Mutating a nanobody against a Gcp-like protein

The target was a Gcp-like domain-containing protein from Candidatus Levybacteria.

Target sequence: MNRLYIDTRDNKKIVVRLNKDRKIFEAVSVASIQKAQATLPLIEKVLKKAKLEIGNIHEIDIEKGPGSFTGLRVGISIANALSFAGLVRVNGRKIGKIEEPRY

Starting nanobody, numbered sequentially rather than by an antibody scheme: EVQLVESGGGLVQPGGSLRLSCAASGRDLNYLITGWFRQAPGKGRELVASILDFFKYTYYPDSVEGRFTISRDNAKRMVYLQMNSLRAEDTAVYYCAAYAFGPDNDPKLYWGQGTQVTVSS

Backbone model:
């Protein structure tokens, strides 16, 4: 089972972790400003490390909070977009169901 | 404000083809996902194709896999859906959709008005 974990609760720090059949691949960024463009490359990085493509990910665990308003919106938005695109369940919800932040 | 406008729907015989177009206007935003949905009478709206631009990845549900192709022309701000080997069950209103960040770094889901596709003998 391939699960992606995303934590953007902190305003500057992004953690992306991929669990591939109990092997862990991680990428972390500490940026001045959290943006979707910073999180997407981290996802790509862990996928490359694990020799996977985005289509091989069917589960995402996203940290809902509490945390930074700006940080949470970025991370949750990326997870929701992947769910809306038909690819993934987010936090065990049905594909297409969006997740809400807890500030 | 971003607006999405679909075109290319119409009446077609089973086995035929249509190409739907979606034109985006307004402020050019960083899109996360672009897709096509459809809604048949009395049914919910369902996804038929999506593009994840960053990953260069397309997704199709089994019901249309191999028959439909989504594509994007960023220079023209157009998204297309090529529909081949059409069947009666493909009859629906087709909607273009995009999920992108708005001006306040607030993600928004944008929908077009829809275009009717009717597949009938």
């Amino acid at each position: 089972m391939n699960r992606l974990y995303i934590d953007t609760r902190d305003n500057k720090k992004i953690v992306v972790r991929l669990n591939k059949d109990r092997k862990i691949f991680e990428a972390v960024s500490v940026a001045s400003i959290q943006k979707a463009q910073a999180t997407l490359p981290l996802i790509e990085k862990v996928l490359k490390k694990a020799k996977l493509e985005i289509g091989n990910i069917h589960e995402i665990d996203i940290e809902k909070g509490p945390g930074s308003f700006t940080g949470l919106r970025v991370g949750i938005s990326i997870a929701n977009a992947l769910s809306f695109a038909g690819l993934v369940r987010v936090n065990g919800r049905k594909i297409g169901k969006i997740e809400e932040p807890r500030y | 404000e971003v607006q999405l406008v679909e075109s290319g729907g119409g009446l077609v015989q089973p086995g035929g083809s249509l190409r739907l177009s979606c034109a985006a206007s307004g402020r050019d935003l960083n899109y996360l996902i672009t897709g096509w949905f459809r809604q048949a009478p009395g049914k919910g709206r369902e996804l038929v194709a999506s593009i994840l631009d960053f990953f260069k990845y397309t997704y199709y549900p089994d019901s249309v896999e191999g028959r439909f192709t989504i594509s994007r022309d960023n220079a023209k701000r157009m998204v297309y859906l090529q529909m081949n080997s059409l069947r009666a069950e493909d009859t629906a209103v087709y909607y273009c959709a995009a999920y992108a960040f708005g001006p306040d770094n607030d993600p928004k889901l944008y929908w077009g008005q829809g275009t009717q596709v009717t597949v009938s003998s």

All structures and binding outcomes here were computed, and none was tested by experiment.

1. With F54Q+Y99S+F101W, predicted binding went down sharply from the starting baseline. In the binder's CDR3, Tyr99 had lain against target Ser77, Asn80 and Ala81, whereas the small serine only grazed Ala81. Binder Gln54 lost target Pro41, and Trp101 exchanged target Ser77 for Ile78. Removing two aromatic rings probably cost packing, although no single mutation could be blamed.

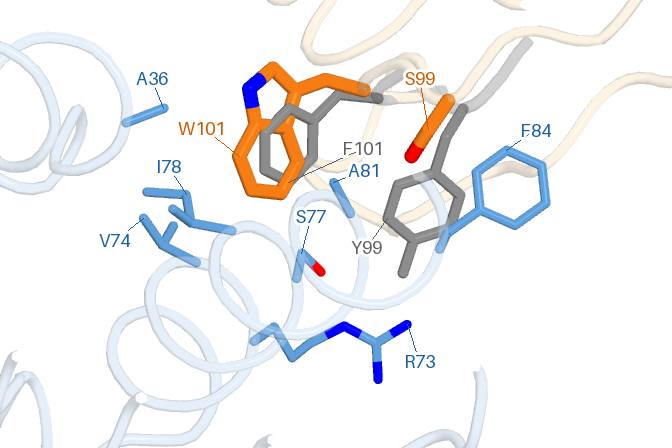
F101W and Y99S near target Ala36, Ser77, Ile78 and Ala81, with old side chains gray, new ones orange and target residues blue. In every panel, a dashed line is a polar contact in that particular model; the text goes by what most predictions agree on, which may be fewer bonds.

2. The modelled interface for Y57V was worse than the baseline's. In CDR2, Tyr57 had spanned target Ile54, Gly55 and Leu87, but valine reached only Ile54. This patch appeared to need a longer, broader side chain.

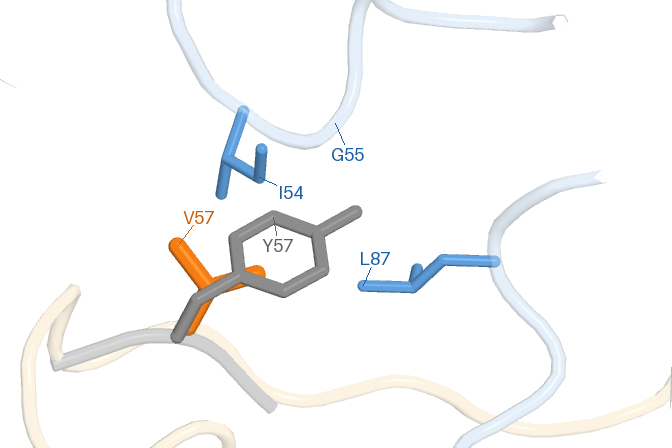
Y57V beside target Ile54, Gly55 and Leu87.

3. I33V amounted to an upgrade in predicted binding and became the baseline. This CDR1 residue kept target Ala81 and Ala85 and added Phe84 despite losing a carbon. The smaller branch may have let the binder settle more closely against the helix.

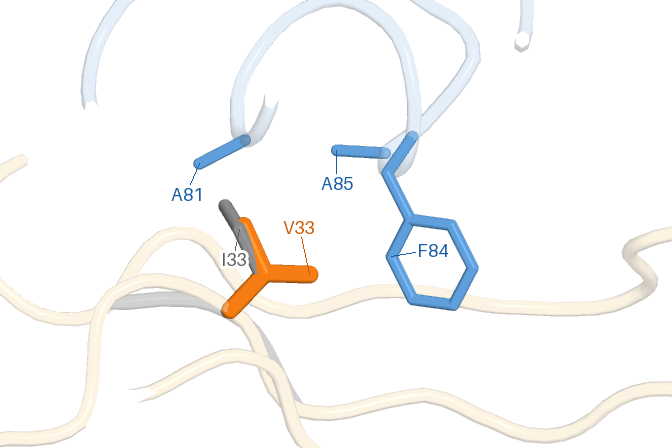
I33V beside target Ala81, Phe84 and Ala85.

4. L32I+V33F+F54V was strongly unfavorable for predicted binding. Binder Ile32 traded target Ser77 for Ile78, Phe33 lost target Ala81, and Val54 retained target Leu40 without Pro41 or Glu44. Binder Ala97 and Trp111 also parted from target Phe84. Crowding at position 33 and lost coverage at 54 were both plausible causes.

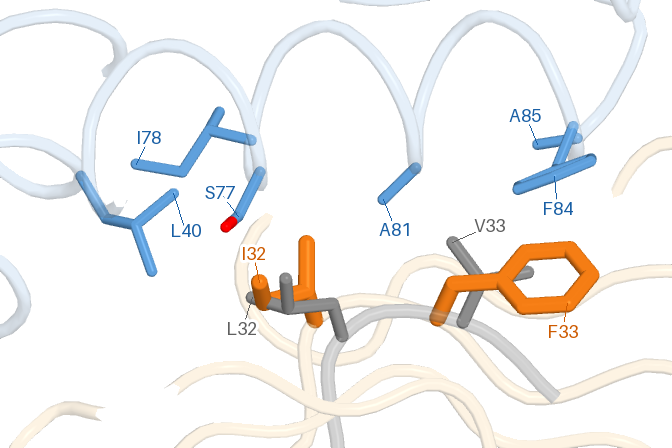
V33F and L32I near target Ile78, Ala81, Phe84 and Ala85.

5. With L52F+Y59F+Y99P, computed binding went down. Binder Phe52 shifted from target Ile54, Ala85 and Leu87 toward Leu40 and Ala81, while Phe59 left the target loop at Gly86 and Leu87. Pro99 met target Phe84 in place of the tyrosine's former partners, and the salt bridge from binder Asp106 to target Arg73 disappeared. The new contacts apparently did not repay these losses.

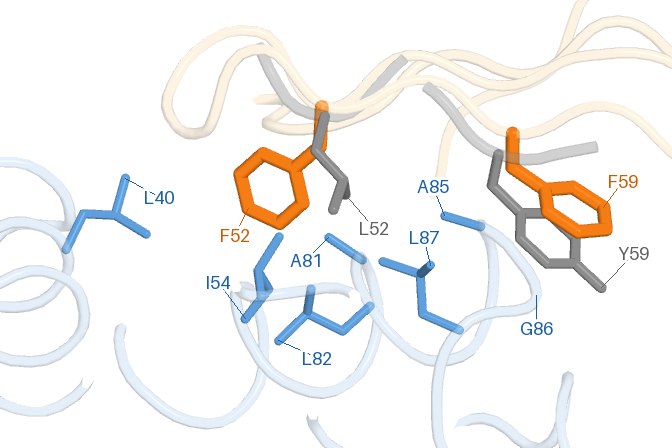
L52F and Y59F near target Leu40, Leu82, Gly86 and Leu87.

6. The predicted interface for F55L+F101Y+N105K was far worse than the baseline's. Binder Leu55 lost the hydrophobic target residues Leu40 and Ile43. Phe101 had rested on target Ala36, Val74 and Ser77, but tyrosine made only glancing contact, perhaps because its hydroxyl fitted poorly. Binder position 105 remained peripheral.

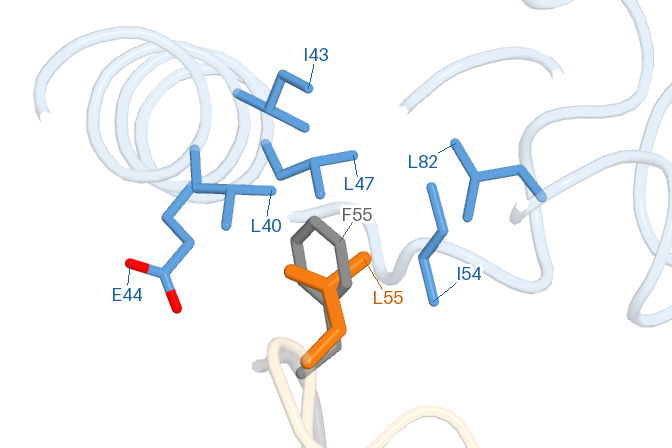
F55L near target Leu40, Ile43, Glu44 and Ile54.

7. F54I represented a downgrade in expected binding. In CDR2, Phe54 had covered Leu40, Pro41 and Glu44 along one target helix. Isoleucine kept the first, lost the other two and touched target Ile78 instead, suggesting that hydrophobicity alone could not replace a flat ring.

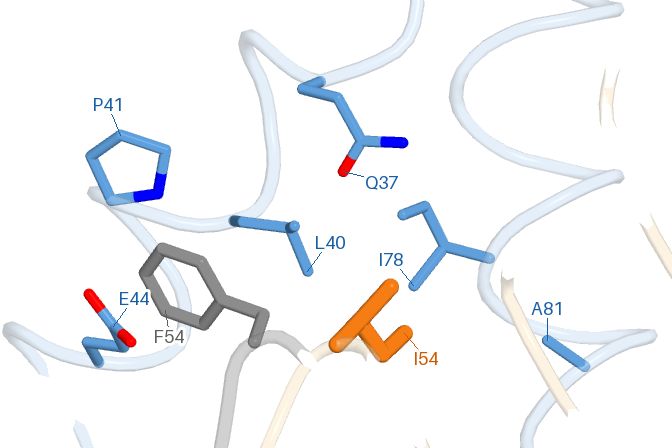
F54I near target Leu40, Pro41, Glu44 and Ile78.

8. S50V+F54L+Y57H was very unfavorable for modelled binding. Lacking a hydroxyl, binder Val50 could not keep serine's hydrogen bond to the backbone of target Ala85. Leu54 lost target Pro41 and Glu44, and His57 lost target Gly55 and Leu87. These CDR2 losses seemed to outweigh a new hydrogen bond from binder Tyr99 to target Asn80.

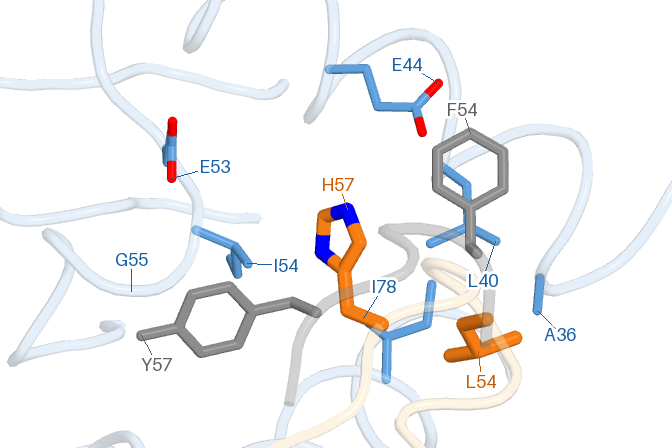
F54L and Y57H near target Leu40, Glu44, Ile54 and Gly55.

9. With L32I, predicted binding stayed about level, and the baseline was retained. This CDR1 side chain kept target Ala81 but lost Ser77, so its contact with the polar serine apparently mattered little.

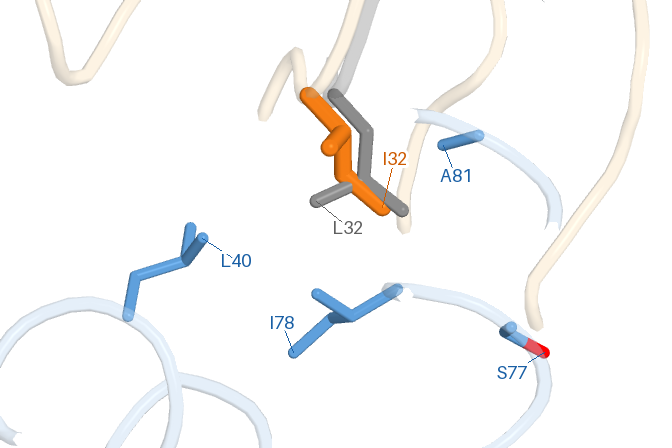
L32I beside target Ser77 and Ala81.

10. The computed interface for L52I was better than the baseline's, and the mutation was carried forward. In CDR2, Ile52 kept target Leu82 and Ala85 while giving up target Ile54 and Leu87, and nearby binder Phe55 gained target Leu47. Branching closer to the backbone may have adjusted the loop, but the contacts alone did not explain the gain.

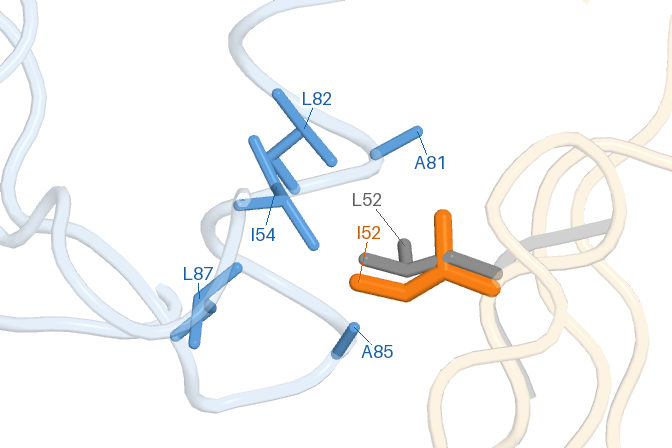
L52I near target Ile54, Leu82, Ala85 and Leu87.

11. N30I+F54L+Y59H amounted to a large downgrade in predicted binding. Binder position 30 lost target Gln37, and Leu54 again exchanged target Pro41 and Glu44 for Ile78. His59 added a hydrogen bond to the backbone of target Gly86 without rescuing the variant. The resemblance to F54I made the missing ring a likely contributor.

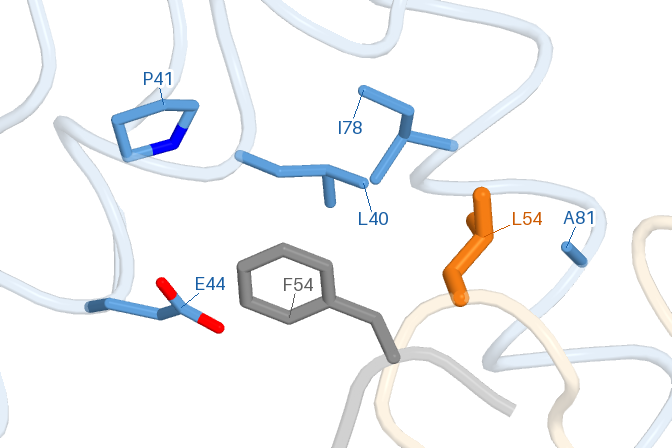
F54L near target Leu40, Pro41, Glu44 and Ile78.

12. L32M+Y57A+F101L was unfavorable for expected binding. Binder Met32 gained target Ile78, but Ala57 scarcely reached target Ile54, and Leu101 only brushed target Ala36 and Ser77. As with Y57V, shortening position 57 left target Gly55 and Leu87 without its cover, which probably contributed.

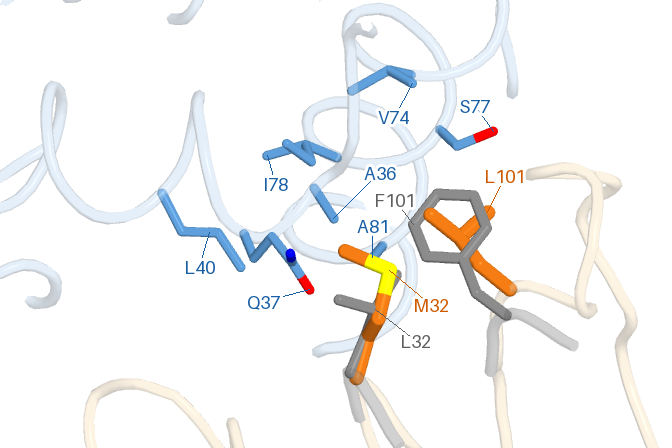
L32M and F101L near target Ala36, Ser77, Ile78 and Ala81.

13. With L32F, modelled binding stayed roughly put, and the baseline kept leucine. The ring extended beyond target Ala81 to Leu40, Ile78 and Leu82. However, binder Phe55 lost target Leu40 and Phe101 lost target Ser77, so the gains and losses may have cancelled.

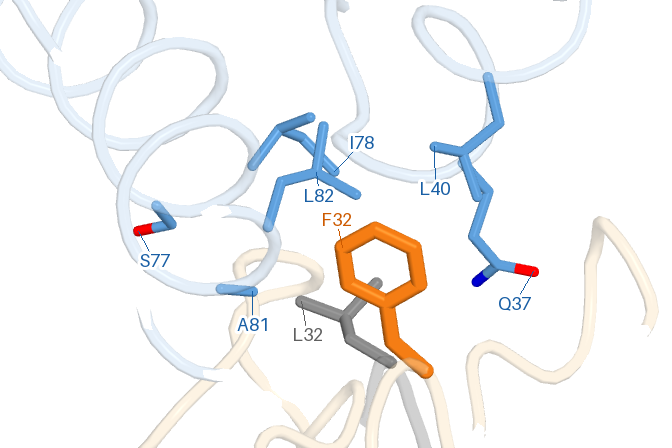
L32F near target Leu40, Ile78, Ala81 and Leu82.

14. The predicted interface for F54N+F101M+N105S was much poorer than the baseline's. The small, polar Asn54 held only target Leu40. In CDR3, Met101 and Ser105 both left target Ala36, the former gaining target Val74 and the latter a backbone hydrogen bond to target Arg73. Lost aromatic packing was again a plausible cause.

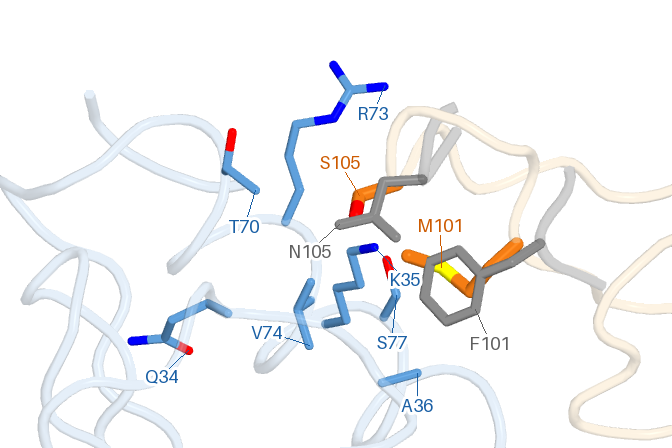
F101M and N105S near target Ala36, Arg73, Val74 and Ser77.

15. N30D+L32F+P107L represented an upgrade in computed binding and became the baseline. Binder Asp30 lost target Gln37, while Phe32 covered the same hydrophobic patch as in variant 13. In CDR3, Leu107 kept target Ser77, added Ile78 and hydrogen-bonded to Ser77 through its own backbone, possibly using the amide hydrogen that proline lacks. Binder Asn105 also formed a backbone-to-backbone hydrogen bond with target Ala36. Since L32F alone had been neutral, P107L was a reasonable explanation, but no variant isolated it.

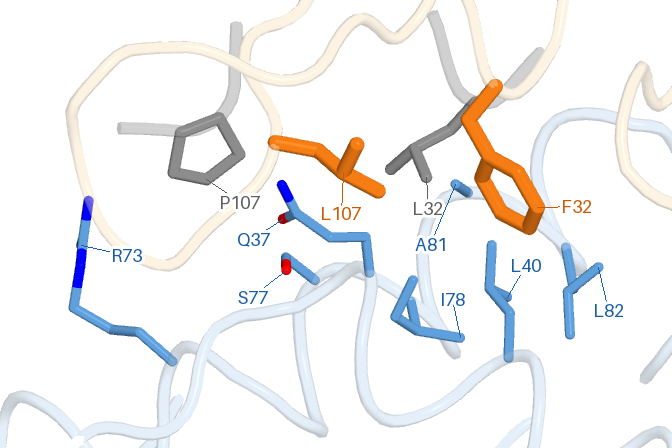
L32F and P107L near target Leu40, Ser77, Ile78 and Ala81.

16. I52W+Y57F+Y99W was strongly unfavorable for predicted binding. Binder Trp52 added target Ile54 and Leu87, Trp99 added target Asn80, and Phe57 kept the tyrosine's partners. Elsewhere, binder Val33 lost target Ala85, and Asn105 lost target Thr70 and its hydrogen bond to Ala36. The bulky tryptophans may have gained local contact by displacing other parts of the binder.

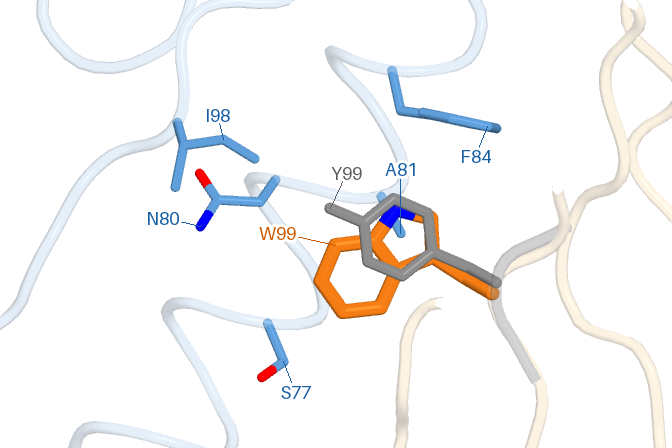
Y99W near target Asn80, Ala81 and Phe84.

17. With F55L alone, expected binding went down. Leucine kept target Ile54 but exchanged Ile43 for Glu44 and Leu47. Neighboring binder Phe54 lost target Pro41 and Glu44, and Asn105 lost its bond to target Ala36. The ring at position 55 may therefore have helped to seat its neighbor as well as itself.

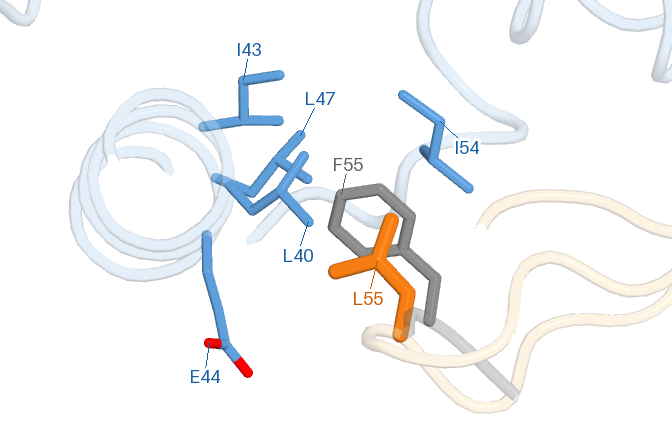
F55L near target Ile43, Glu44, Leu47 and Ile54.

18. The modelled interface for F54W was about equal to that of the baseline, which was kept. Tryptophan still lay over target Leu40 and Pro41 and formed a hydrogen bond to Glu44. A larger ring was thus tolerated, although the polar contact brought no evident advantage.

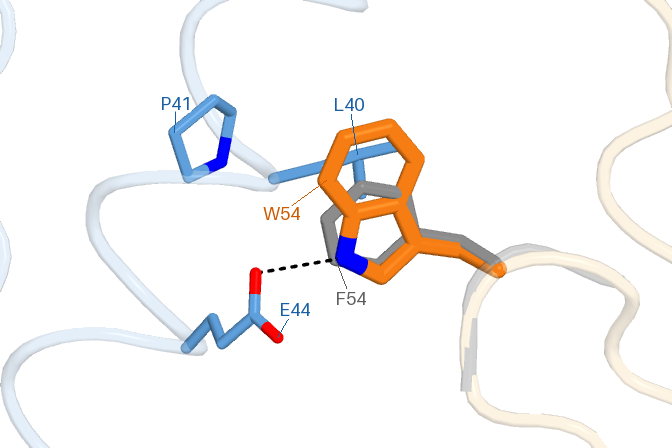
F54W beside target Leu40, Pro41 and Glu44.

19. F54H was essentially neutral for predicted binding and was not adopted. Histidine lost target Pro41 but kept Leu40 and Glu44, hydrogen-bonding to the latter. Together with F54I and F54W, this suggested that a flat ring reaching target Glu44 mattered more than hydrophobicity.

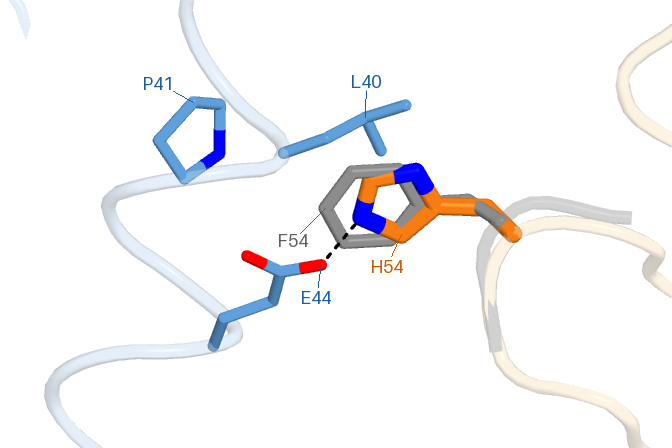
F54H beside target Leu40, Pro41 and Glu44.

The best design was variant 15, which carried N30D+L32F+I33V+L52I+P107L relative to the start. Its interface was predicted with confidence and was far better than that of the starting model.

Final sequence: EVQLVESGGGLVQPGGSLRLSCAASGRDLDYFVTGWFRQAPGKGRELVASIIDFFKYTYYPDSVEGRFTISRDNAKRMVYLQMNSLRAEDTAVYYCAAYAFGPDNDLKLYWGQGTQVTVSS

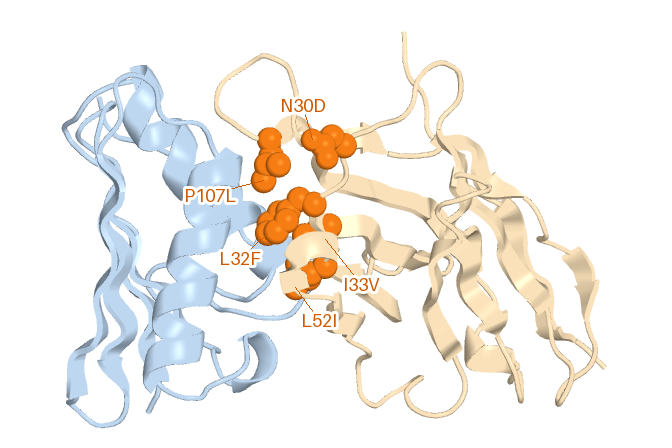
The final complex, with the target pale blue, the binder pale orange and side chains that differ from the start as orange spheres.

The predictions favored a binder that covered the target helix from Ser77 to Ala85 with closely fitted hydrophobic side chains. Compact, branched Val33 and Ile52 each improved the model alone, whereas aromatic replacements there appeared only in poorer combinations. Binder position 32 was more tolerant, accepting leucine, isoleucine or phenylalanine. Binder Phe37, Ala97, Tyr99, Leu109 and Trp111 surrounded target Phe84. The best model also held hydrogen bonds from binder Ser50, Asn105 and Leu107 to target Ala85, Ala36 and Ser77, respectively, and a salt bridge from binder Asp106 to target Arg73, although none was tested separately.

In CDR2, the predictions favored an aromatic ring at position 54 against target Leu40 and Glu44, phenylalanine at 55 against target Ile43 and Ile54, and tyrosine at 57 reaching target Gly55 and Leu87. They argued against replacing these rings with aliphatic side chains, and against adding bulk that gained local contact at the expense of contacts elsewhere.